A tyrosine flanked by two leucines marks a β-strand in the target, a methyltransferase family protein from Prosthecobacter fusiformis. A 70-residue minibinder is modelled against this strand and the helices nearby.

Target sequence: MLQKIGQRDMVAELGVNQGDFSQEILNISRPAVLHLVDIWGSERFHEGLFNEVQDKFKTEIERQAVRIHRKLSTEAASDFEDEYFDMIYIDTDHSYNTTRDELTAYSTKVKSDGIIAGHDYSMGNWIKAYRYGVIEAVHEFCIKYNWEILYLTADTLESQSFAIRRIVKD

Starting binder: QRRLRIRSIIVLSGNVAGIVPVNENGELSPESLERFPVRRSRRRGRPLTPAEALEIARRVLRPAQAYAPR

All structures and outcomes here are computed predictions of the interface, and none is measured. Each candidate carries mutations in the binder and is compared with the current lead, initially the starting design.

Problem: What does R40K do in a binder loop near the target's E24?

Solution: The candidate ranks about the same, so the current lead stays. R40 forms a salt bridge with the target's E24 and rests against N27 and I28, whereas lysine only grazes Q3 and E24. New contacts elsewhere, including binder P69 against target H139 and E140, may offset the loss.

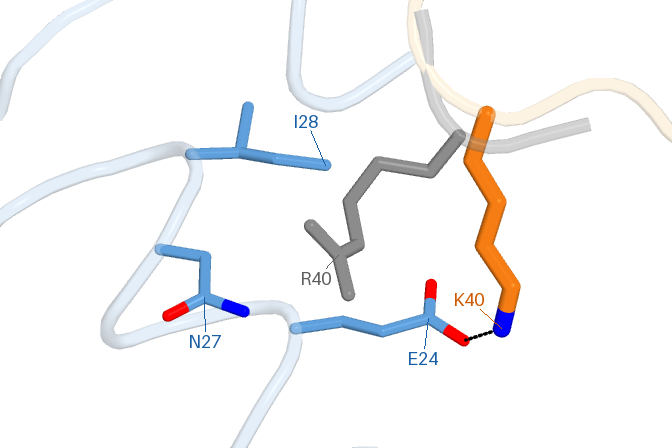
R40K beside target E24, N27 and I28, with the old side chain gray, the new one orange and target residues blue. These views use one predicted model apiece and draw its polar contacts as dashes; the text goes by what most predictions agree on, which may be fewer bonds.

Problem: How does L12Y, in the binder's first strand, affect the interface?

Solution: The modelled interface improves, and this candidate becomes the current lead. Like leucine, tyrosine makes a backbone hydrogen bond with the target's A154 and touches D155. It also packs against T153 and hydrogen-bonds to the backbone of M1. A broad ring tipped with a hydroxyl plausibly suits a spot offering both a packing surface and a polar partner.

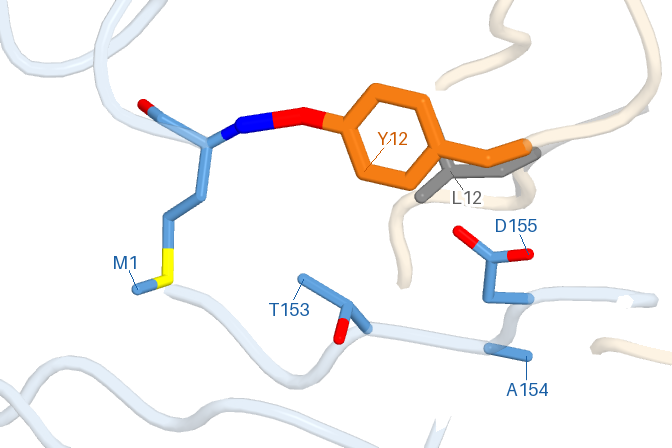
L12Y with target M1, T153, A154 and D155.

Problem: What follows from P63A in the binder's helix?

Solution: The mutation is expected to help and is carried forward. Proline touches the target's M123, while alanine has no lasting contact with the target, so the contacts do not explain the gain. Alanine may simply fit the helix better, since it restores a backbone NH that proline lacks.

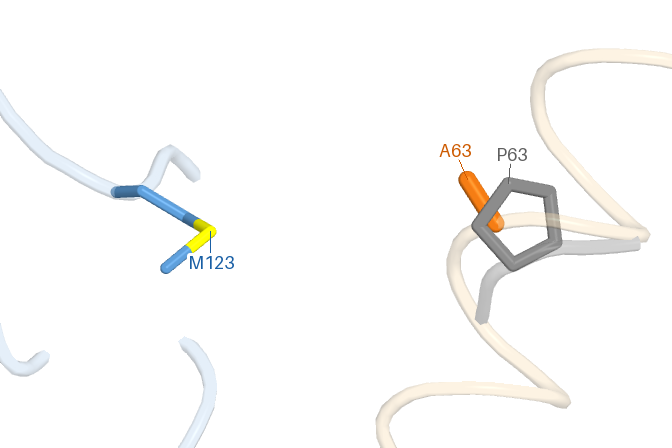
P63A near target M123.

Problem: What happens when S8A removes a hydroxyl from the binder's first strand?

Solution: The ranking is essentially unchanged, and the mutation is not kept. Alanine preserves the main-chain hydrogen bonds with target L150 and L152. It gives up serine's additional bond to the L150 backbone and packs against Y151, apparently an even trade.

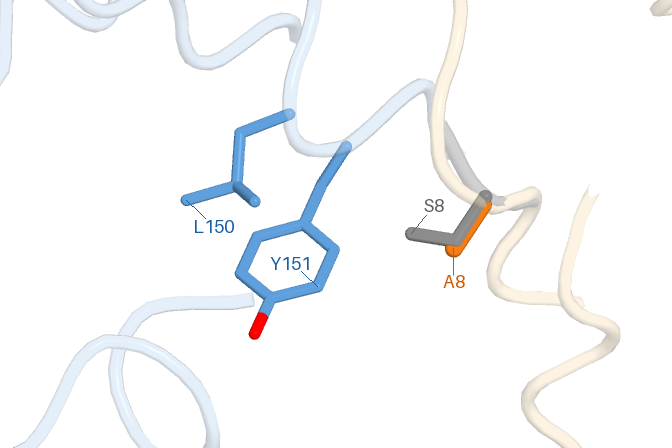
S8A with target L150 and Y151.

Problem: How does the binder fare with Y12R?

Solution: It ranks lower, and Y12 stays. Arginine only brushes the target's A154, losing the hydrogen bonds to M1 and A154 and the packing on T153 and D155. Despite its positive charge, it forms no salt bridge with D155. A flexible, charged chain seems a poor substitute for the ring.

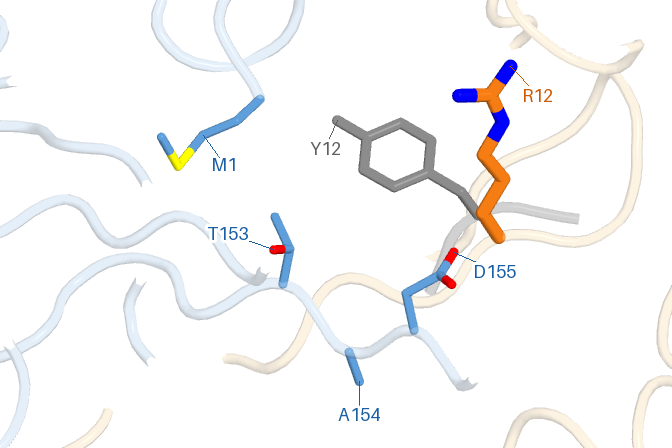
Y12R with target M1, T153, A154 and D155.

Problem: What is the joint effect of F36Y in the binder's third strand and I56V in its helix?

Solution: The pair ranks better, and both mutations enter the current lead. Either ring at position 36 lies against the target's K4. I56 is only marginally in touch with target A154 and T156, and valine with A154 alone. Such similar contacts offer no clear explanation, and neither mutation can be credited separately.

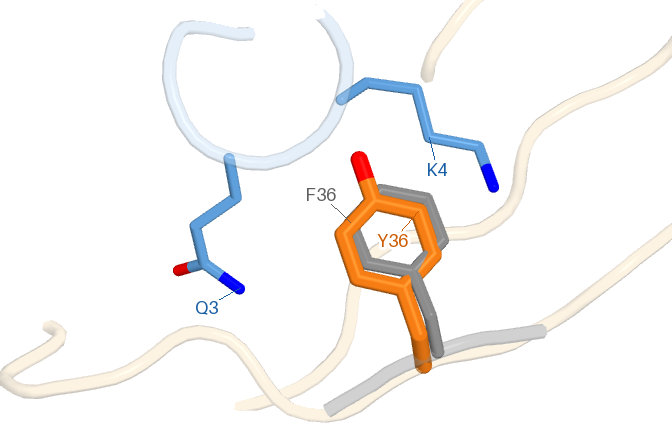
F36Y beside target Q3 and K4.

Problem: What do L4R and R5Q do together in the binder's N-terminal loop?

Solution: The modelled interface deteriorates, so both are dropped. L4 nestles against the target's H139 and I149, whereas arginine finds no stable partner. Q5 keeps the backbone hydrogen bond with target I149 but loses R5's packing on I167. Putting a charge in place of a hydrophobic contact is a plausible cost, though either mutation could be responsible.

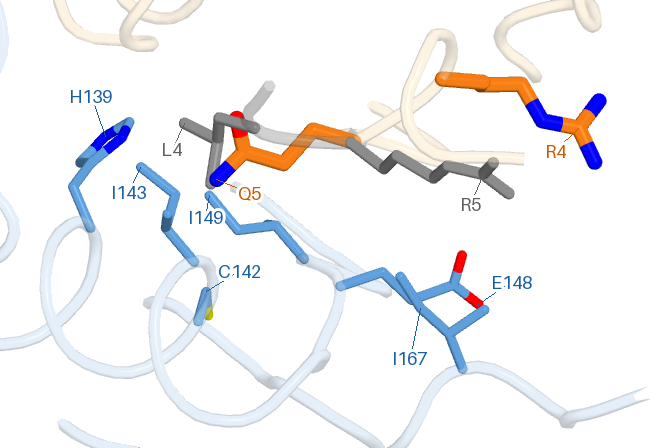
L4R and R5Q with target H139, C142, I143, E148, I149 and I167.

Problem: How does the aromatic mutation L4F compare with the current lead?

Solution: It ranks worse and is set aside. Phenylalanine retains the contacts with target H139 and I149 and also reaches I143. However, binder R2 loses touch with target N146, and binder R5 with target I167. The larger ring may fit only by displacing the surrounding loop.

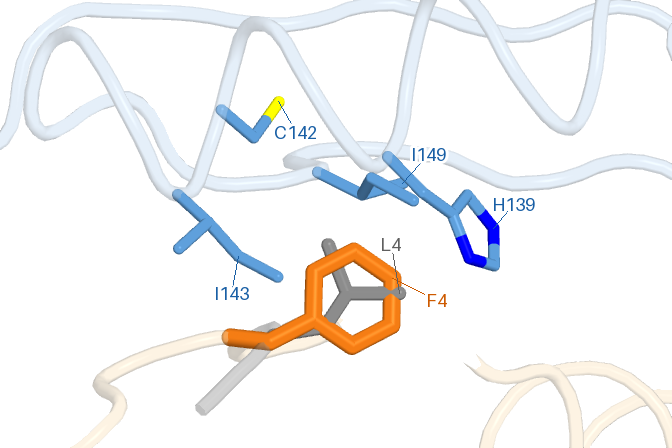
L4F with target H139, C142, I143 and I149.

Problem: What comes of combining S8T and I10V in the binder's first strand?

Solution: The combination is expected to hurt and is not adopted. Threonine keeps serine's hydrogen bonds and adds packing on the target's Y151. Valine holds the backbone pairing but no longer reaches target M1. Binder E34 also loses its salt bridge with target K4. Added bulk at position 8, shorter reach at position 10, or both may disturb the fit.

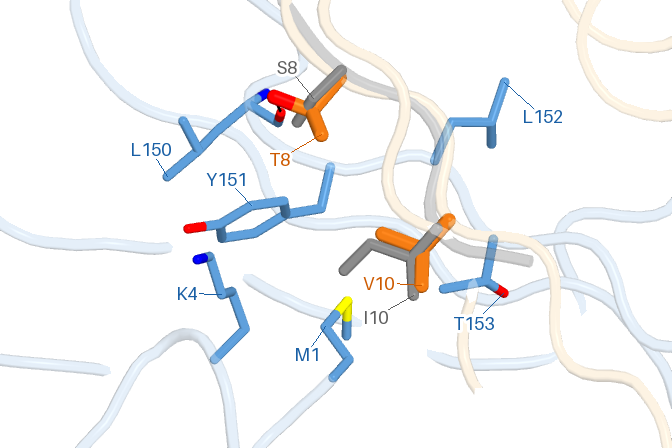
S8T and I10V with target M1, K4, L150, Y151, L152 and T153.

Problem: What is the effect of S8I on its own?

Solution: This candidate ranks lower, leaving serine in place. Isoleucine maintains the main-chain pairing and touches the target's Y151, but lacks serine's extra bond to L150. Binder I19 loses contact with target K4 and Y151, and binder E34 with K4. Since alanine loses the same extra bond without penalty, branched bulk is the likelier cause.

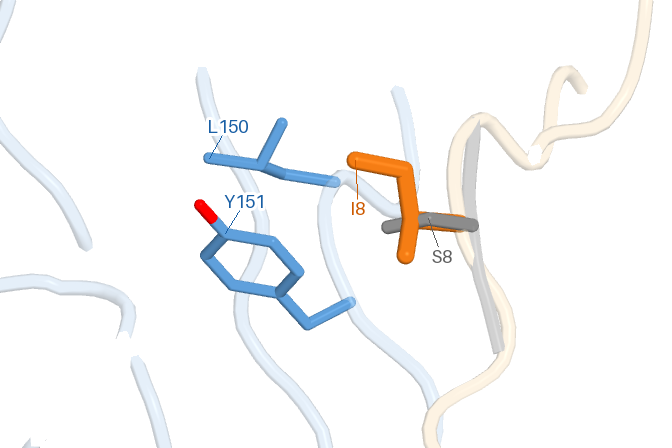
S8I with target L150 and Y151.

Problem: How does the interface respond to P37F in the binder's third strand, together with L48Y in a loop?

Solution: The pair ranks worse, and neither is retained. Position 37 keeps its backbone hydrogen bond to the target's Q3, and Y48 gains a hydrogen bond to target T156 where leucine had no consistent contact. Meanwhile, binder Y12 stops packing on target D155, and binder R43 on target L157. These losses may outweigh the new bond, but cannot be assigned to either mutation.

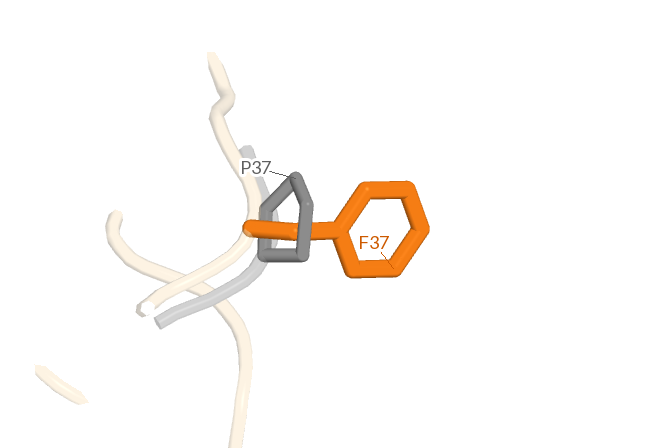
P37F, with no target residue close enough to be drawn.

Problem: What does Y67R change near the binder's C-terminus?

Solution: The ranking holds level, and the current lead keeps tyrosine. Y67 hydrogen-bonds to the target's E136 and lies against E136 and H139. Arginine instead touches I135 and comes near the like-charged R131. The contacts do not show why this exchange costs nothing, though the tail may be adaptable.

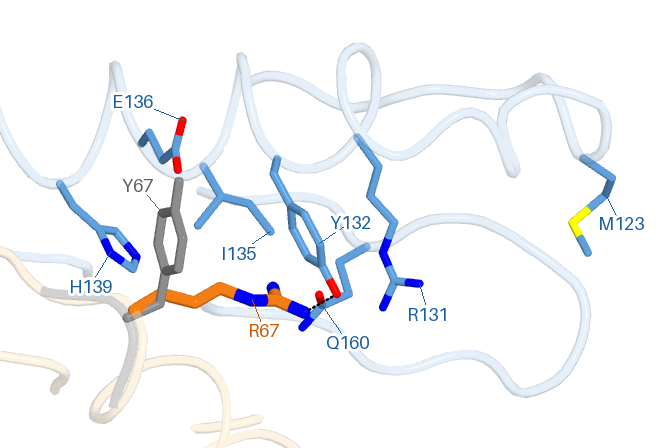
Y67R with target residues including R131, I135, E136 and H139.

Problem: How do the binder loop mutations R7Y and V38L fare together?

Solution: They are expected to hurt and are discarded. Y7 keeps the backbone bond with target I149 and the contact with L150. It loses arginine's salt bridge and packing with E148, while removing a positive charge near target R165. Either residue at position 38 only skims target Q3. The lost salt bridge is a reasonable suspect, although R7Y is not tested alone.

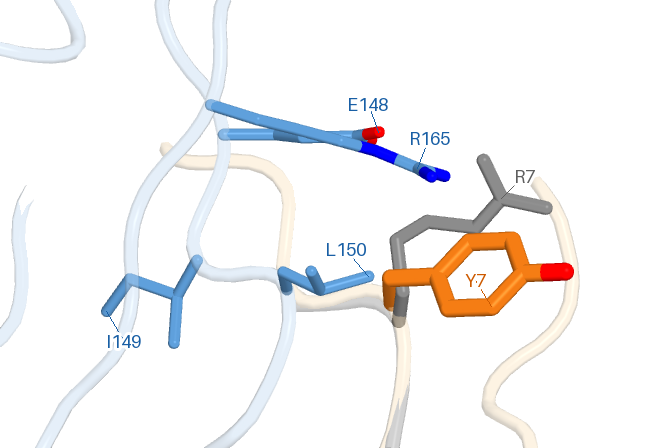
R7Y with target E148, I149, L150 and R165.

Problem: What happens when L4V shortens the binder's side chain at position 4?

Solution: The candidate ranks on a par with the current lead, which stays. Valine still touches target H139 and I149 and adds C142 and I143, while binder R2 loses contact with target N146. Taken with the phenylalanine and arginine candidates, this suggests a preference for a modestly sized aliphatic residue.

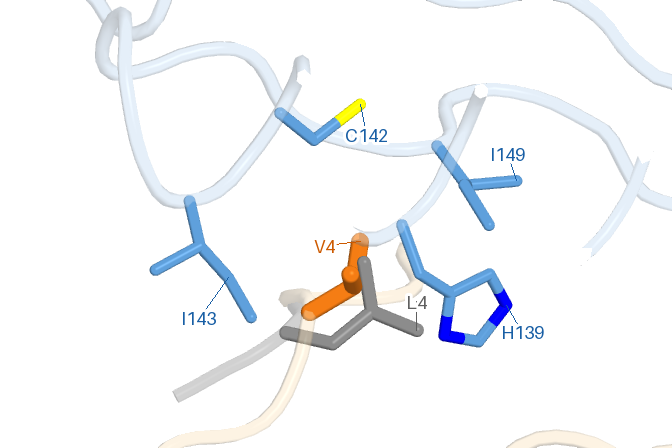
L4V with target H139, C142, I143 and I149.

Problem: What does the polar mutation I10N do in the binder's first strand?

Solution: The modelled interface deteriorates, so isoleucine remains. Asparagine keeps the backbone bonds with target L152 and A154 and the contact with Y151, but loses M1 and T153. Binder E34 and Y36 also part from target K4, and new contacts elsewhere do not compensate. As with the valine candidate, a shorter side chain may leave the target's N-terminus less well supported.

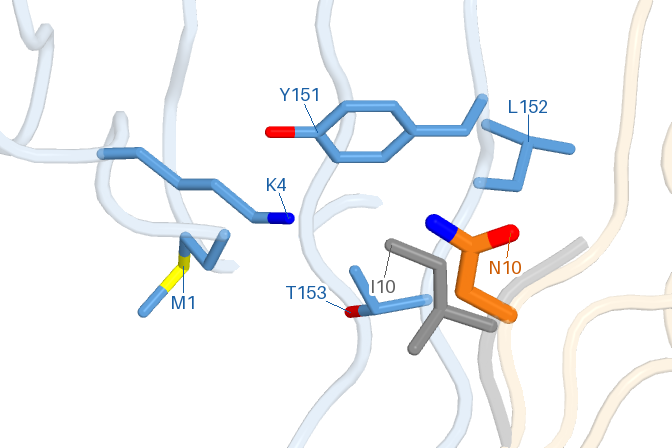
I10N with target M1, K4, Y151, L152 and T153.

Problem: What is the outcome of I9P in the same binder strand?

Solution: The candidate ranks far worse and is not kept. I9 packs against the target's L152, but with proline the model cannot place the binder with any confidence. Proline lacks a backbone NH and restricts the chain's shape, so it probably distorts the strand between positions 8 and 10, which both pair with the target.

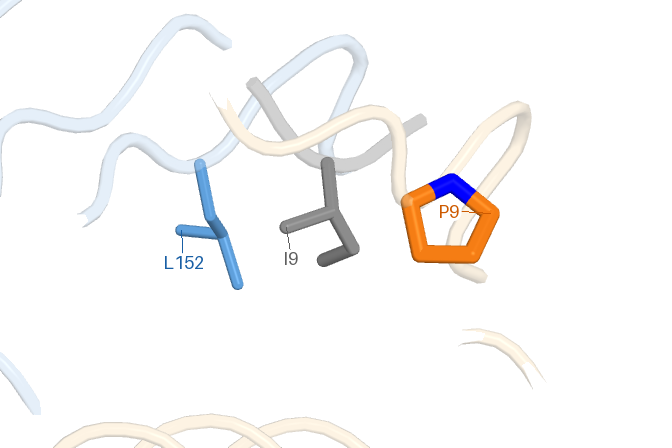
I9P near target L152.

The best design overall carries L12Y, F36Y, I56V and P63A. It ranks far higher than the starting binder, and its interface is predicted with confidence.

Final binder: QRRLRIRSIIVYSGNVAGIVPVNENGELSPESLERYPVRRSRRRGRPLTPAEALEVARRVLRAAQAYAPR

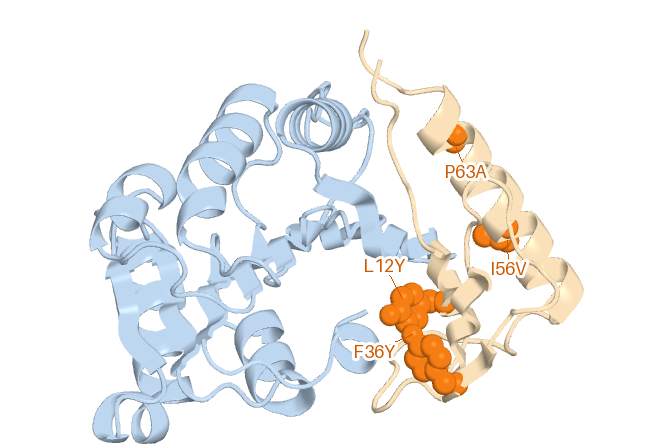
The whole final complex, with the target pale blue, the binder pale orange and side chains that differ from the start as orange spheres.

For this target, the predictions favor a binder that pairs its backbone with the stretch from I149 to A154, using binder positions 5, 7, 8, 10 and 12. Along that run, they favor a small serine or alanine at 8, isoleucines at 9 and 10, and a tyrosine at 12 that reaches target M1 and T153. Leucine or valine at binder position 4 suits target H139 and I149. Arginine at 7 appears useful opposite target E148, while binder I19, E34 and Y36 gather around target K4. Alanine is preferred to proline at binder position 63, and positions 40 and 67 tolerate the replacements tried.

The predictions argue most strongly against proline at binder position 9. They also disfavor branched bulk at 8, asparagine at 10, arginine at 12 and phenylalanine at 4. A new contact with the target is not in itself expected to help, particularly when neighboring contacts are lost.